Glu72 is the residue to find first on this target. It is an acidic side chain on a strand, with Tyr70 and Leu71 just before it and Ile73 and Asn74 in the loop just after, so charge, aromatic surface and grease lie within a few residues of one another. The target is a DUF4258 domain-containing protein from Gammaproteobacteria, and the binder is a nanobody. Structures and effects alike come from computational modelling of the interface, and nothing here has been tested by experiment.

Target sequence: MKKNNPQGTVVFTLSEYTARKIINDLAENHTDRIRWSKHIKERMLERGVTTGQVLALLKSKRSVFREGPYLEINGDWKFNIKGMAAGSIIELSVAIKNHNDNPTSILITVWVH

Starting nanobody: QVQLQESGGGLVQAGGSLRLSCAASGNIFSINSGGWYRQAPGKEREFVASIDWGGRTEYADSVKGRFTISRDNAKNTVYLQMNSLKPEDTAVYYCAVHVGLSETRTRGIIYWGQGTQVTVSS

Predicted starting complex, target first:
Amino acid sequence: MKKNNPQGTVVFTLSEYTARKIINDLAENHTDRIRWSKHIKERMLERGVTTGQVLALLKSKRSVFREGPYLEINGDWKFNIKGMAAGSIIELSVAIKNHNDNPTSILITVWVH
Amino acid sequence: QVQLQESGGGLVQAGGSLRLSCAASGNIFSINSGGWYRQAPGKEREFVASIDWGGRTEYADSVKGRFTISRDNAKNTVYLQMNSLKPEDTAVYYCAVHVGLSETRTRGIIYWGQGTQVTVSS
């Protein structure tokens, strides 16, 4: 992937609708393209959040965007989504790489409300 | 209210090394991510390297294997170690830092440094 000047070019904003569709599809059909950061794994253990809860939030069509999508320094699109998963309200920070072409996601961190 | 202090630039001969530093100070909760861009005369600003809060790094193809980005969270500082420098690395290097605004929010503001000149002589 080329990272030519993501901050100084004309950038079409990634919508909440499109971002949700991408993570819904990844969680439903392409879990092998979801990367779990070391940090989110640590936070899941600390905060009692299971893989199933995270996947349920990613699949949700009712999740609420709390931040973004916005463009990060490395050119990825980052956002936070929040929702109910197995009786807990959790919030997940996610980055999407290559949103226009075989997107992958990086799960960054999670917390419980 | 957040300031970035860049340092470490200068003149070096081809094959040499420099280490750039970018220290964030002021009213900050945390550094979410950091990175470096560079701009040579007559060219557009281009991505060099980035590091996220989990330590994941990315590099432009032109610098892979020669440059290493790192961070020190205790000092709110991002570093770029530049080895095996070439004349084509000559540019003004700008650090970029995505600063977290609170304990519970990851969204913040990207601050840009004023730039530091790196000149690699042949």
């Amino acid at each position: 992937m080329k990272k030519n000047n993501p901050q100084g070019t004309v950038v079409f904003t990634l919508s909440e609708y499109t971002a949700r569709k991408i993570i819904n599809d990844l969680a439903e059909n392409h879990t092998d393209r979801i990367r779990w950061s070391k940090h989110i794994k640590e936070r899941m253990l600390e905060r009692g959040v299971t893989t199933g809860q995270v996947l349920a939030l990613l699949k949700s069509k009712r999740s609420v965007f709390r931040e973004g999508p916005y463009l990060e320094i490395n050119g990825d699109w980052k956002f936070n989504i929040k929702g109910m998963a197995a009786g807990s309200i959790i919030e997940l920070s996610v980055a999407i790489k290559n949103h226009n072409d075989n997107p992958t996601s990086i799960l960054i961190t999670v917390w419980v409300h | 209210q957040v300031q970035l202090q860049e340092s470490g630039g200068g003149l070096v001969q081809a094959g040499g090394s420099l280490r750039l530093s970018c220290a964030a100070s002021g009213n900050i909760f945390s550094i979410n991510s950091g990175g470096w861009y560079r701009q040579a005369p007559g060219k557009e600003r281009e991505f060099v390297a980035s590091i996220d809060w989990g330590g994941r790094t990315e590099y432009a193809d032109s610098v892979k294997g020669r440059f290493t980005i790192s961070r020190d969270n205790a000092k709110n500082t991002v570093y770029l170690q530049m080895n095996s420098l070439k004349p084509e690395d000559t540019a003004v290097y700008y650090c970029a830092v995505h600063v977290g605004l609170s304990e519970t929010r990851t969204r913040g503001i990207i601050y840009w440094g004023q730039g530091t000149q790196v000149t690699v002589s042949s």

Residues are numbered sequentially along each chain, not by an antibody scheme. In the starting model, the binder's Ser33 (CDR1) and His98 (CDR3) both hydrogen-bond to the target's Glu72. Binder Tyr37, Ala96 and Ile110 rest against target Ile73, binder Glu58 (CDR2) forms a salt bridge with target Lys97, and binder Thr106 (CDR3) hydrogen-bonds to target Glu67. This design is the first reference; a candidate replaces it only if it is predicted to do better.

### Candidate 1: Gly35→Trp and Thr106→His

Gly35, in CDR1, only grazes target Ile73. Thr106, in CDR3, hydrogen-bonds to target Glu67 through both its backbone and its side chain. In this model, the two mutations together render the binder much less sticky toward the target, so the reference stays. No dependable arrangement is predicted, and so there are no new contacts to read. Both new side chains are bulkier than the old ones, which may be hard to fit, but the pair cannot show which mutation does the harm.

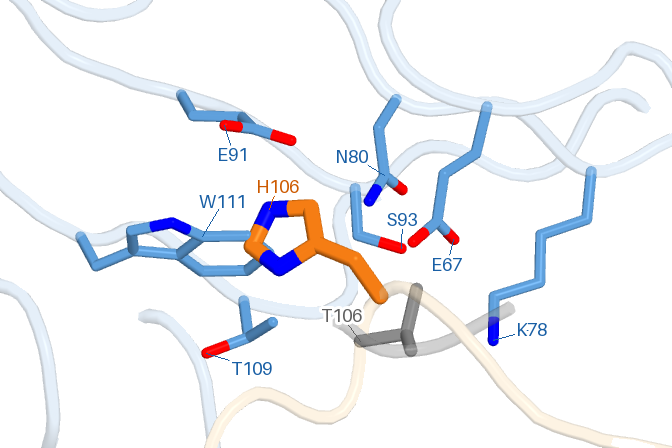
Thr106→His modelled onto the earlier design's pose, with the old side chain gray, the new one orange and target residues including Glu67, Lys78 and Trp111 blue. These views use one predicted model apiece and draw its polar contacts as dashes; the text goes by what most predictions agree on, which may be fewer bonds.

### Candidate 2: Glu58→Asp

Glu58, in CDR2, forms a salt bridge with target Lys97, although target Asp76, another acid, is also close. The likely effect of Glu58→Asp is that binding gets weaker, and the reference is kept. The model gives no trustworthy placement for Asp58. The charge is unchanged but the side chain is shorter, so a plausible inference is that it reaches Lys97 less well.

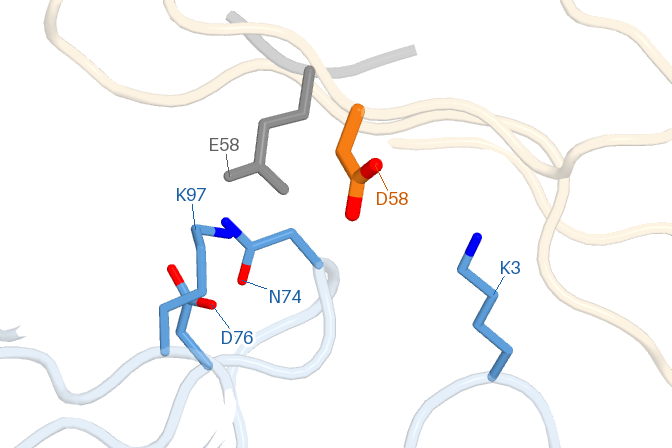
Glu58→Asp, shown with target Lys3, Asn74, Asp76 and Lys97.

### Candidate 3: Ser33→Val

Ser33, in CDR1, hydrogen-bonds to target Glu72. Ser33→Val on the target: a probable impairment, and a large one. The reference does not change. The interface is not predicted reliably enough to assign contacts to Val33. Valine's side chain cannot hydrogen-bond to Glu72, and that loss may be costly in this setting, where His98 is the acid's other partner.

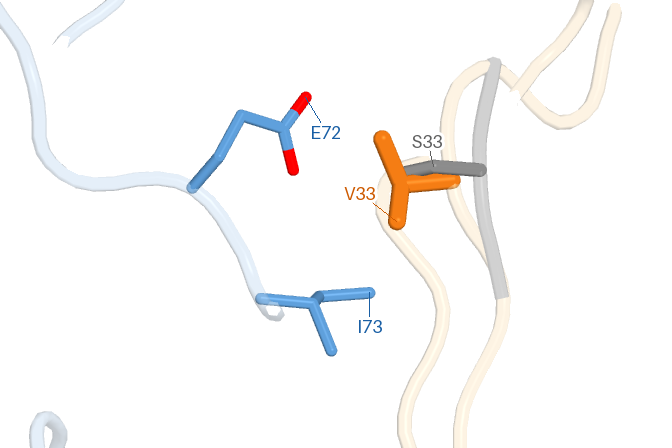
Ser33→Val modelled onto the earlier design's pose, with target Glu72 and Ile73.

### Candidate 4: His98→Arg

His98, in CDR3, lies against target Tyr70 and Glu72 and hydrogen-bonds to Glu72. In this model, His98→Arg renders the binder stickier toward the target, and the candidate becomes the new reference. Arg98 keeps both neighbors, adds a salt bridge with Glu72, and hydrogen-bonds to the backbone of target Leu71. Elsewhere, binder Glu103 gains a salt bridge with target Arg47. Arginine's full positive charge probably suits the acidic Glu72 better than histidine, which is largely neutral at ordinary pH.

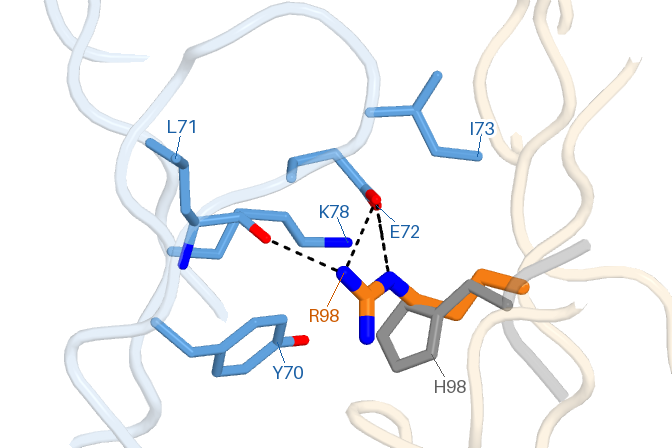
His98→Arg, shown with target Tyr70, Leu71, Glu72, Ile73 and Lys78.

### Candidate 5: Gly54→Tyr

Gly54, in CDR2, has no steady contact with the target. The likely effect of Gly54→Tyr is that binding gets neither stronger nor weaker, so the reference stands. Tyr54 does reach the target, resting against His39 and Ile108. Meanwhile the salt bridge between binder Glu103 and target Arg47 disappears, and binder Arg56 no longer crowds target Arg35. The new aromatic contact may simply be offset by the lost salt bridge.

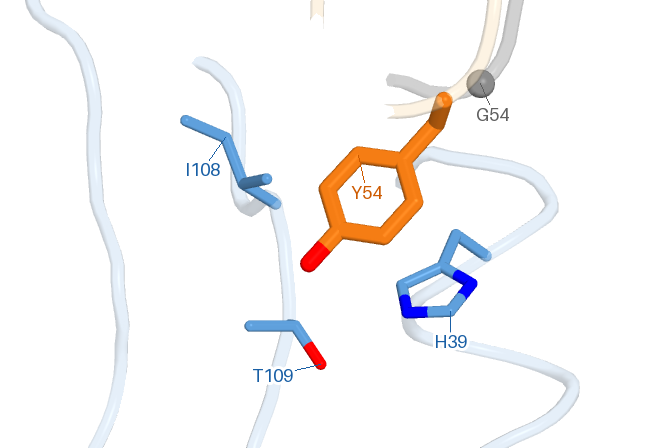
Gly54→Tyr, shown with target His39, Ile108 and Thr109.

### Candidate 6: Ser33→Val and Ser102→Arg

In the reference, Ser33 hydrogen-bonds to target Glu72, while Ser102, in CDR3, touches nothing steadily. The two mutations on the target: a probable wash. The reference is retained. Val33 now sits against Glu72 and Ile73; Arg102 finds no steady partner. The binder also shifts: Glu103 meets target His39 and Thr109, and the backbone of Arg105 bonds to target Asn80, but Thr104 leaves target Trp111 and Thr106 loses its backbone bond to Glu67. With gains and losses mixed, neither mutation can be judged alone.

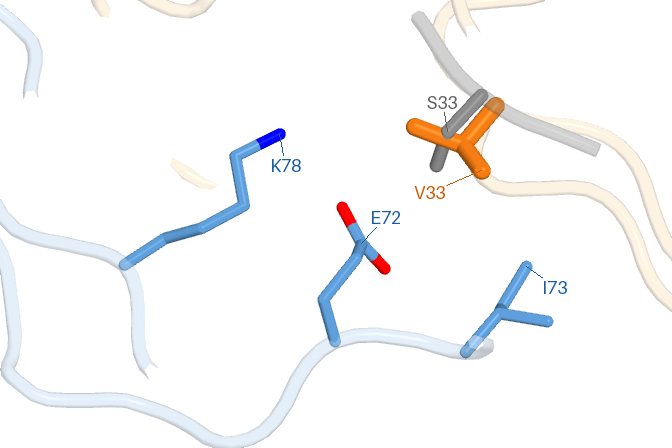
Ser33→Val, shown with target Glu72, Ile73 and Lys78.

### Candidate 7: Glu103→Asp and Thr104→Arg

Both residues are in CDR3. Glu103 forms a salt bridge with target Arg47, and Thr104 lies against target Trp111. In this model, the paired mutations render the binder no more or less sticky toward the target, and the reference is unchanged. Neither new side chain holds a steady contact. The binder settles differently, with Asp52 forming a salt bridge with target Lys78, while Arg98 loses some of its contact with Glu72 and Thr106 loses its backbone bond to Glu67. The new contacts may roughly pay for the old.

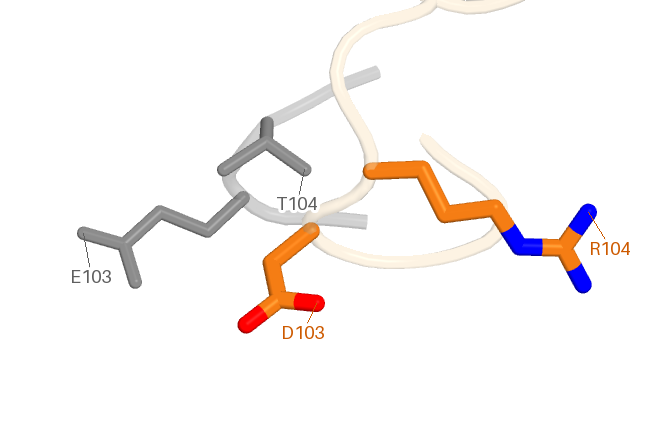
Thr104→Arg and Glu103→Asp, with the old binder laid onto the new pose and no target residue close enough to be drawn.

### Candidate 8: Arg98→Gly

Arg98 lies against target Tyr70 and Glu72, forms a salt bridge with Glu72, and hydrogen-bonds to the backbone of Leu71. The likely effect of Arg98→Gly is that binding gets much weaker; the reference holds. No reliable pose emerges. Glycine has no side chain with which to replace any of these contacts, which is probably reason enough.

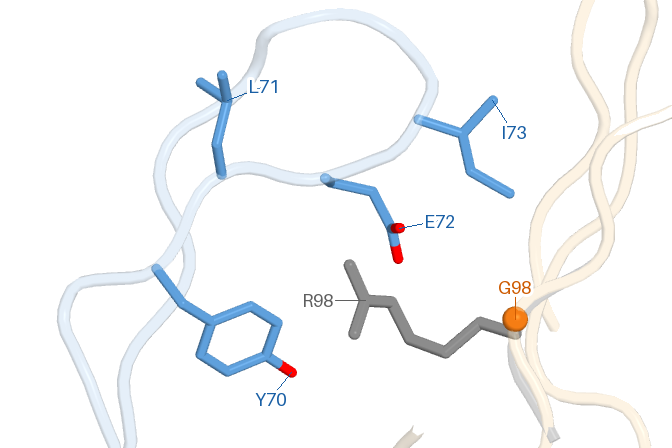
Arg98→Gly modelled onto the earlier design's pose, with target Tyr70, Leu71, Glu72 and Ile73.

### Candidate 9: Arg98→Pro

The same arginine, with the same contacts to Tyr70, Leu71 and Glu72, is now exchanged for proline. Arg98→Pro on the target: a probable impairment, again large, so the reference remains. Once more the model cannot settle on an interface. Proline is uncharged and cannot form the salt bridge with Glu72; its rigid ring may also disturb the loop.

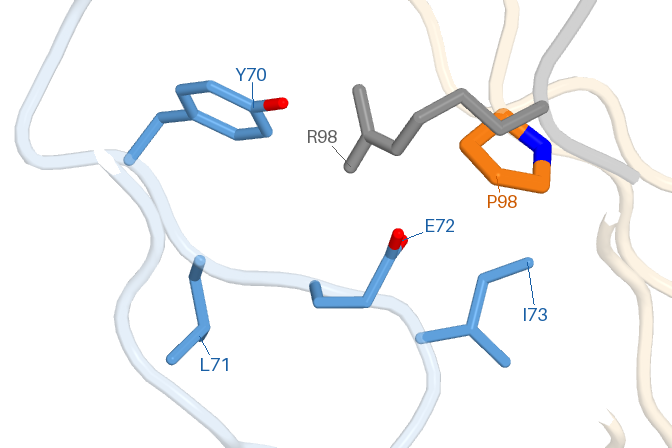
Arg98→Pro modelled onto the earlier design's pose, with target Tyr70, Leu71, Glu72 and Ile73.

### Candidate 10: Gly34→Phe

Gly34, in CDR1, makes only slight contact with target Ile73. In this model, Gly34→Phe renders the binder much less sticky toward the target, and the reference is kept. The placement of Phe34 is too uncertain to describe. Phenylalanine would suit a greasy neighbor such as Ile73 in principle, so the likelier problem is its size in a spot that held only glycine.

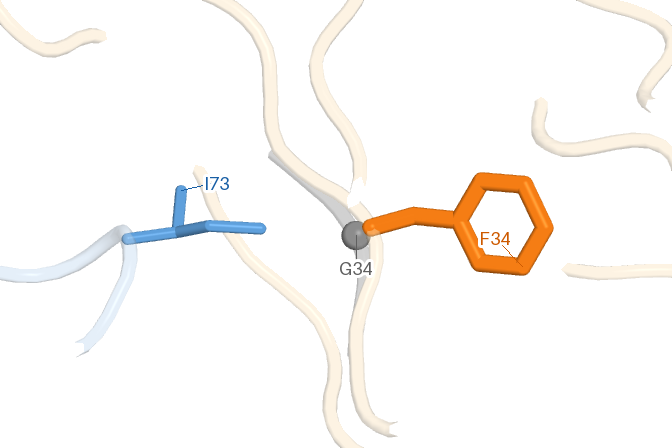
Gly34→Phe modelled onto the earlier design's pose, with target Ile73.

### Candidate 11: Arg56→Tyr

Arg56, in CDR2, rests against target Ile106 but lies near two residues of its own charge, Arg35 and Lys97. The likely effect of Arg56→Tyr is that binding gets neither stronger nor weaker, and the reference stays. Tyr56 keeps the Ile106 contact and removes the like charges, while binder Ser50 loses touch with target Asn74. The contacts do not show why relieving that repulsion brings no predicted gain.

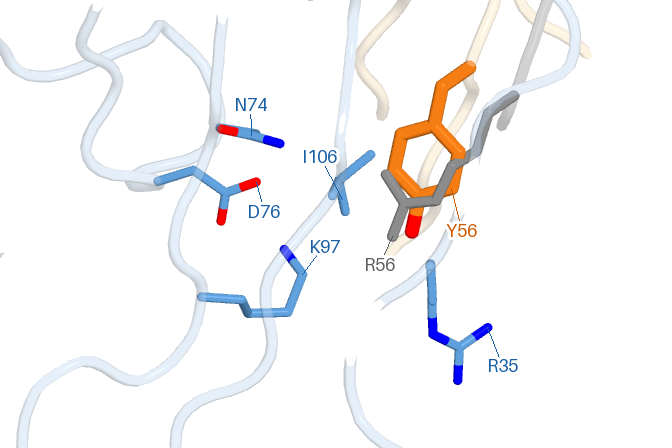
Arg56→Tyr, shown with target Arg35, Asn74, Asp76, Lys97 and Ile106.

### Candidate 12: Gly35→Val

Gly35 again has only a faint contact with target Ile73. Gly35→Val on the target: a probable impairment. The reference is not replaced. Val35 does rest against Ile73, and Thr106 gains a hydrogen bond to target Lys78. However, Phe47 and Glu58 lose their contacts with target Asn74, and Ala96 loses Ile73. The added bulk may push neighboring residues out of place, costing more than one greasy contact returns.

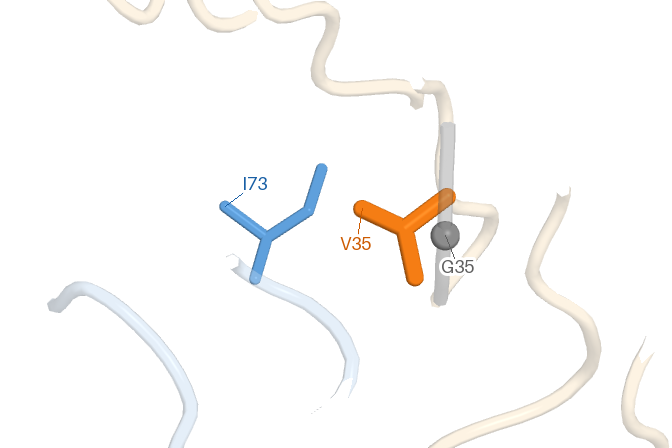
Gly35→Val, shown with target Ile73.

### Candidate 13: Thr104→Tyr and Ile110→Trp

Thr104 lies against target Trp111, and Ile110, also in CDR3, lightly touches target Ile73. In this model, the two mutations render the binder much less sticky toward the target, leaving the reference in place. No contacts can be assigned with confidence. Two large aromatic rings arrive at once, so crowding is a reasonable suspicion, but the blame cannot be divided between them.

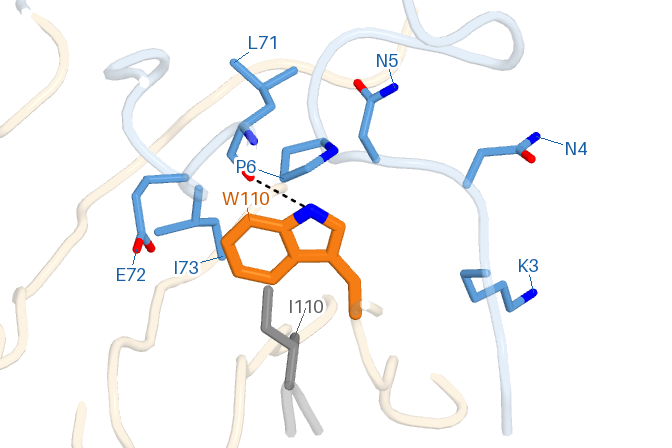
Ile110→Trp, shown with target residues including Pro6, Leu71, Glu72 and Ile73.

### Candidate 14: Thr106→Val

Thr106 hydrogen-bonds to target Glu67 through backbone and side chain. The likely effect of Thr106→Val is that binding gets weaker, so the reference carries on. Val106 keeps neither bond and has only faint contact with target Tyr70 and Asn80. Glu103 also loses Arg47, and Thr104 loses Trp111. Valine is close to threonine in size but lacks the hydroxyl, so the lost polar contact is the probable cause.

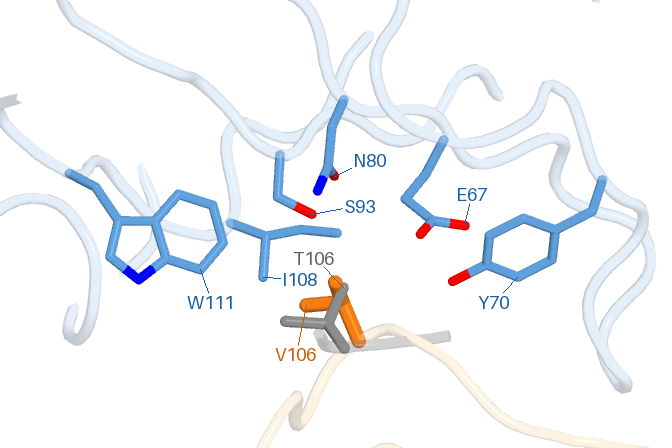
Thr106→Val, shown with target residues including Glu67, Tyr70, Asn80 and Trp111.

### Candidate 15: Ser33→Asp

Ser33 hydrogen-bonds to target Glu72. Ser33→Asp on the target: a probable impairment. The reference stays as it is. Asp33 touches Ile73 and hydrogen-bonds to its backbone, and Thr106 gains bonds to target Tyr70 and Lys78. But Asp33 also brings a second negative charge near Glu72, and Arg98 loses its salt bridge there. Repulsion between the two acids probably outweighs the new bonds.

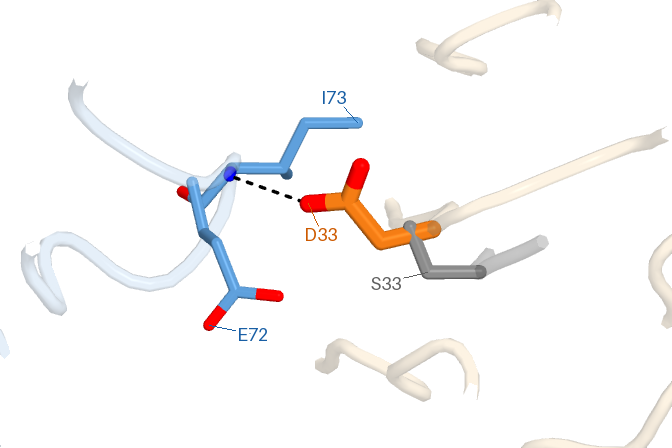
Ser33→Asp, shown with target Glu72 and Ile73.

### Candidate 16: Ser33→Val and Gly54→Tyr

Ser33 holds its hydrogen bond to target Glu72; Gly54 has no steady contact. In this model, the pair renders the binder stickier toward the target, and this candidate becomes the reference. Val33 rests against Glu72 and Ile73, and Tyr54 against His39, Ile108 and Thr109. Ser50 loses Asn74, and Glu103 loses Arg47. The added greasy and aromatic contact may outweigh these losses. Gly54→Tyr alone was neutral, so the gain belongs to the combination.

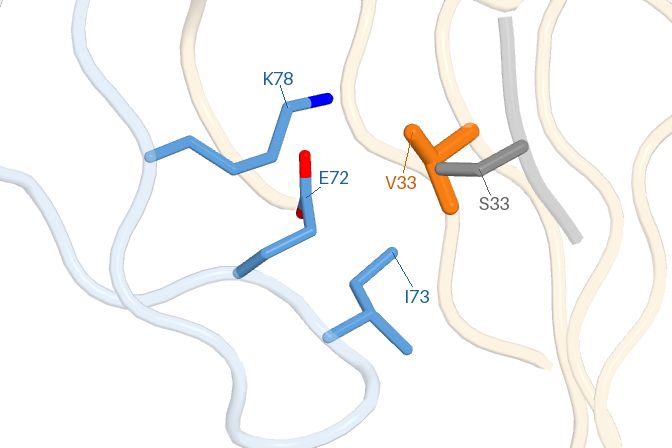
Ser33→Val, shown with target Glu72, Ile73 and Lys78.

### Candidate 17: Ser30→Arg

Ser30, in CDR1, has no steady contact with the target. The likely effect of Ser30→Arg is that binding gets stronger, and the candidate becomes the reference. Yet Arg30 has no steady contact either, and the only listed change is that Tyr54 loses target Thr109. The contacts do not explain this gain.

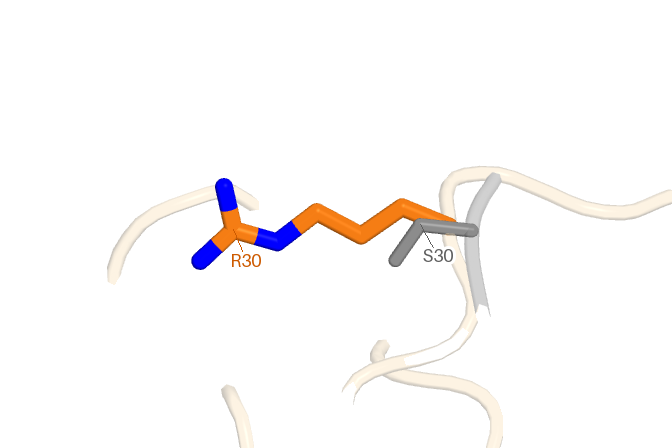
Ser30→Arg, with no target residue close enough to be drawn.

### Candidate 18: Val33→Asp and Arg98→Lys

Val33 rests against target Glu72 and Ile73. Arg98 forms its salt bridge with Glu72, touches Tyr70, and bonds to the Leu71 backbone. The two mutations on the target: a probable impairment, and a large one, so the reference is final. Lys98 keeps the salt bridge but loses Tyr70 and Leu71, Asp33 sets its negative charge near Glu72, and Thr106 loses both bonds to Glu67. The acid beside Glu72 is a likely contributor, though the lysine's share remains unknown.

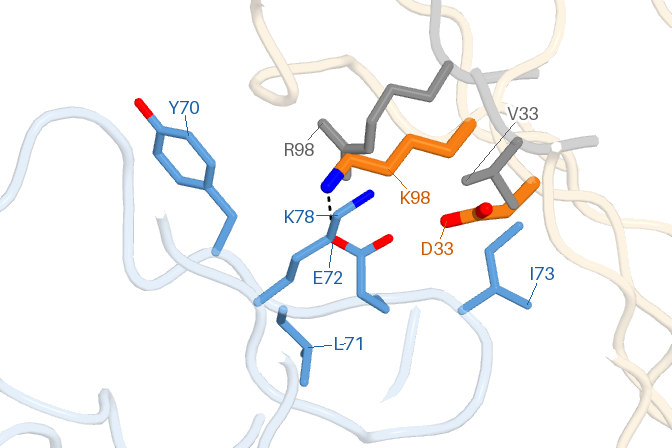
Arg98→Lys and Val33→Asp, shown with target Tyr70, Leu71, Glu72, Ile73 and Lys78.

### What this target wants from a binder

The best design is the one carrying Ser30→Arg, Ser33→Val, Gly54→Tyr and His98→Arg. It is predicted to bind far better than the start, with moderate confidence in its modelled interface.

Final nanobody: QVQLQESGGGLVQAGGSLRLSCAASGNIFRINVGGWYRQAPGKEREFVASIDWYGRTEYADSVKGRFTISRDNAKNTVYLQMNSLKPEDTAVYYCAVRVGLSETRTRGIIYWGQGTQVTVSS

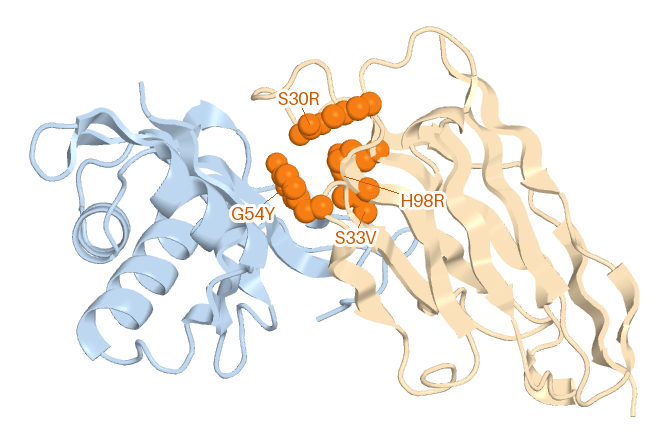
The whole final complex, target pale blue and binder pale orange, with the side chains that differ from the start as orange spheres.

The predictions favor a positively charged, long side chain at position 98, opposite Glu72. Arginine does better than histidine, and glycine and proline do badly; lysine was tried only beside Asp33. At position 33 they favor valine together with Tyr54, but valine did poorly alone when His98 was present, and an acid near Glu72 is best avoided.

Position 106 favors threonine, whose polar side chain serves Glu67. Position 58 favors glutamate over the shorter aspartate, facing Lys97. Positions 34 and 35, near Ile73, favor glycine, and bulk there is a risk. Tyrosine at 54 reaches His39 and Ile108, though its benefit appears only in combination. Position 56 tolerates arginine or tyrosine. Large aromatics at 104 and 110 together look unwise, without showing which is at fault. Arginine at 30 is favored for reasons the contacts leave open.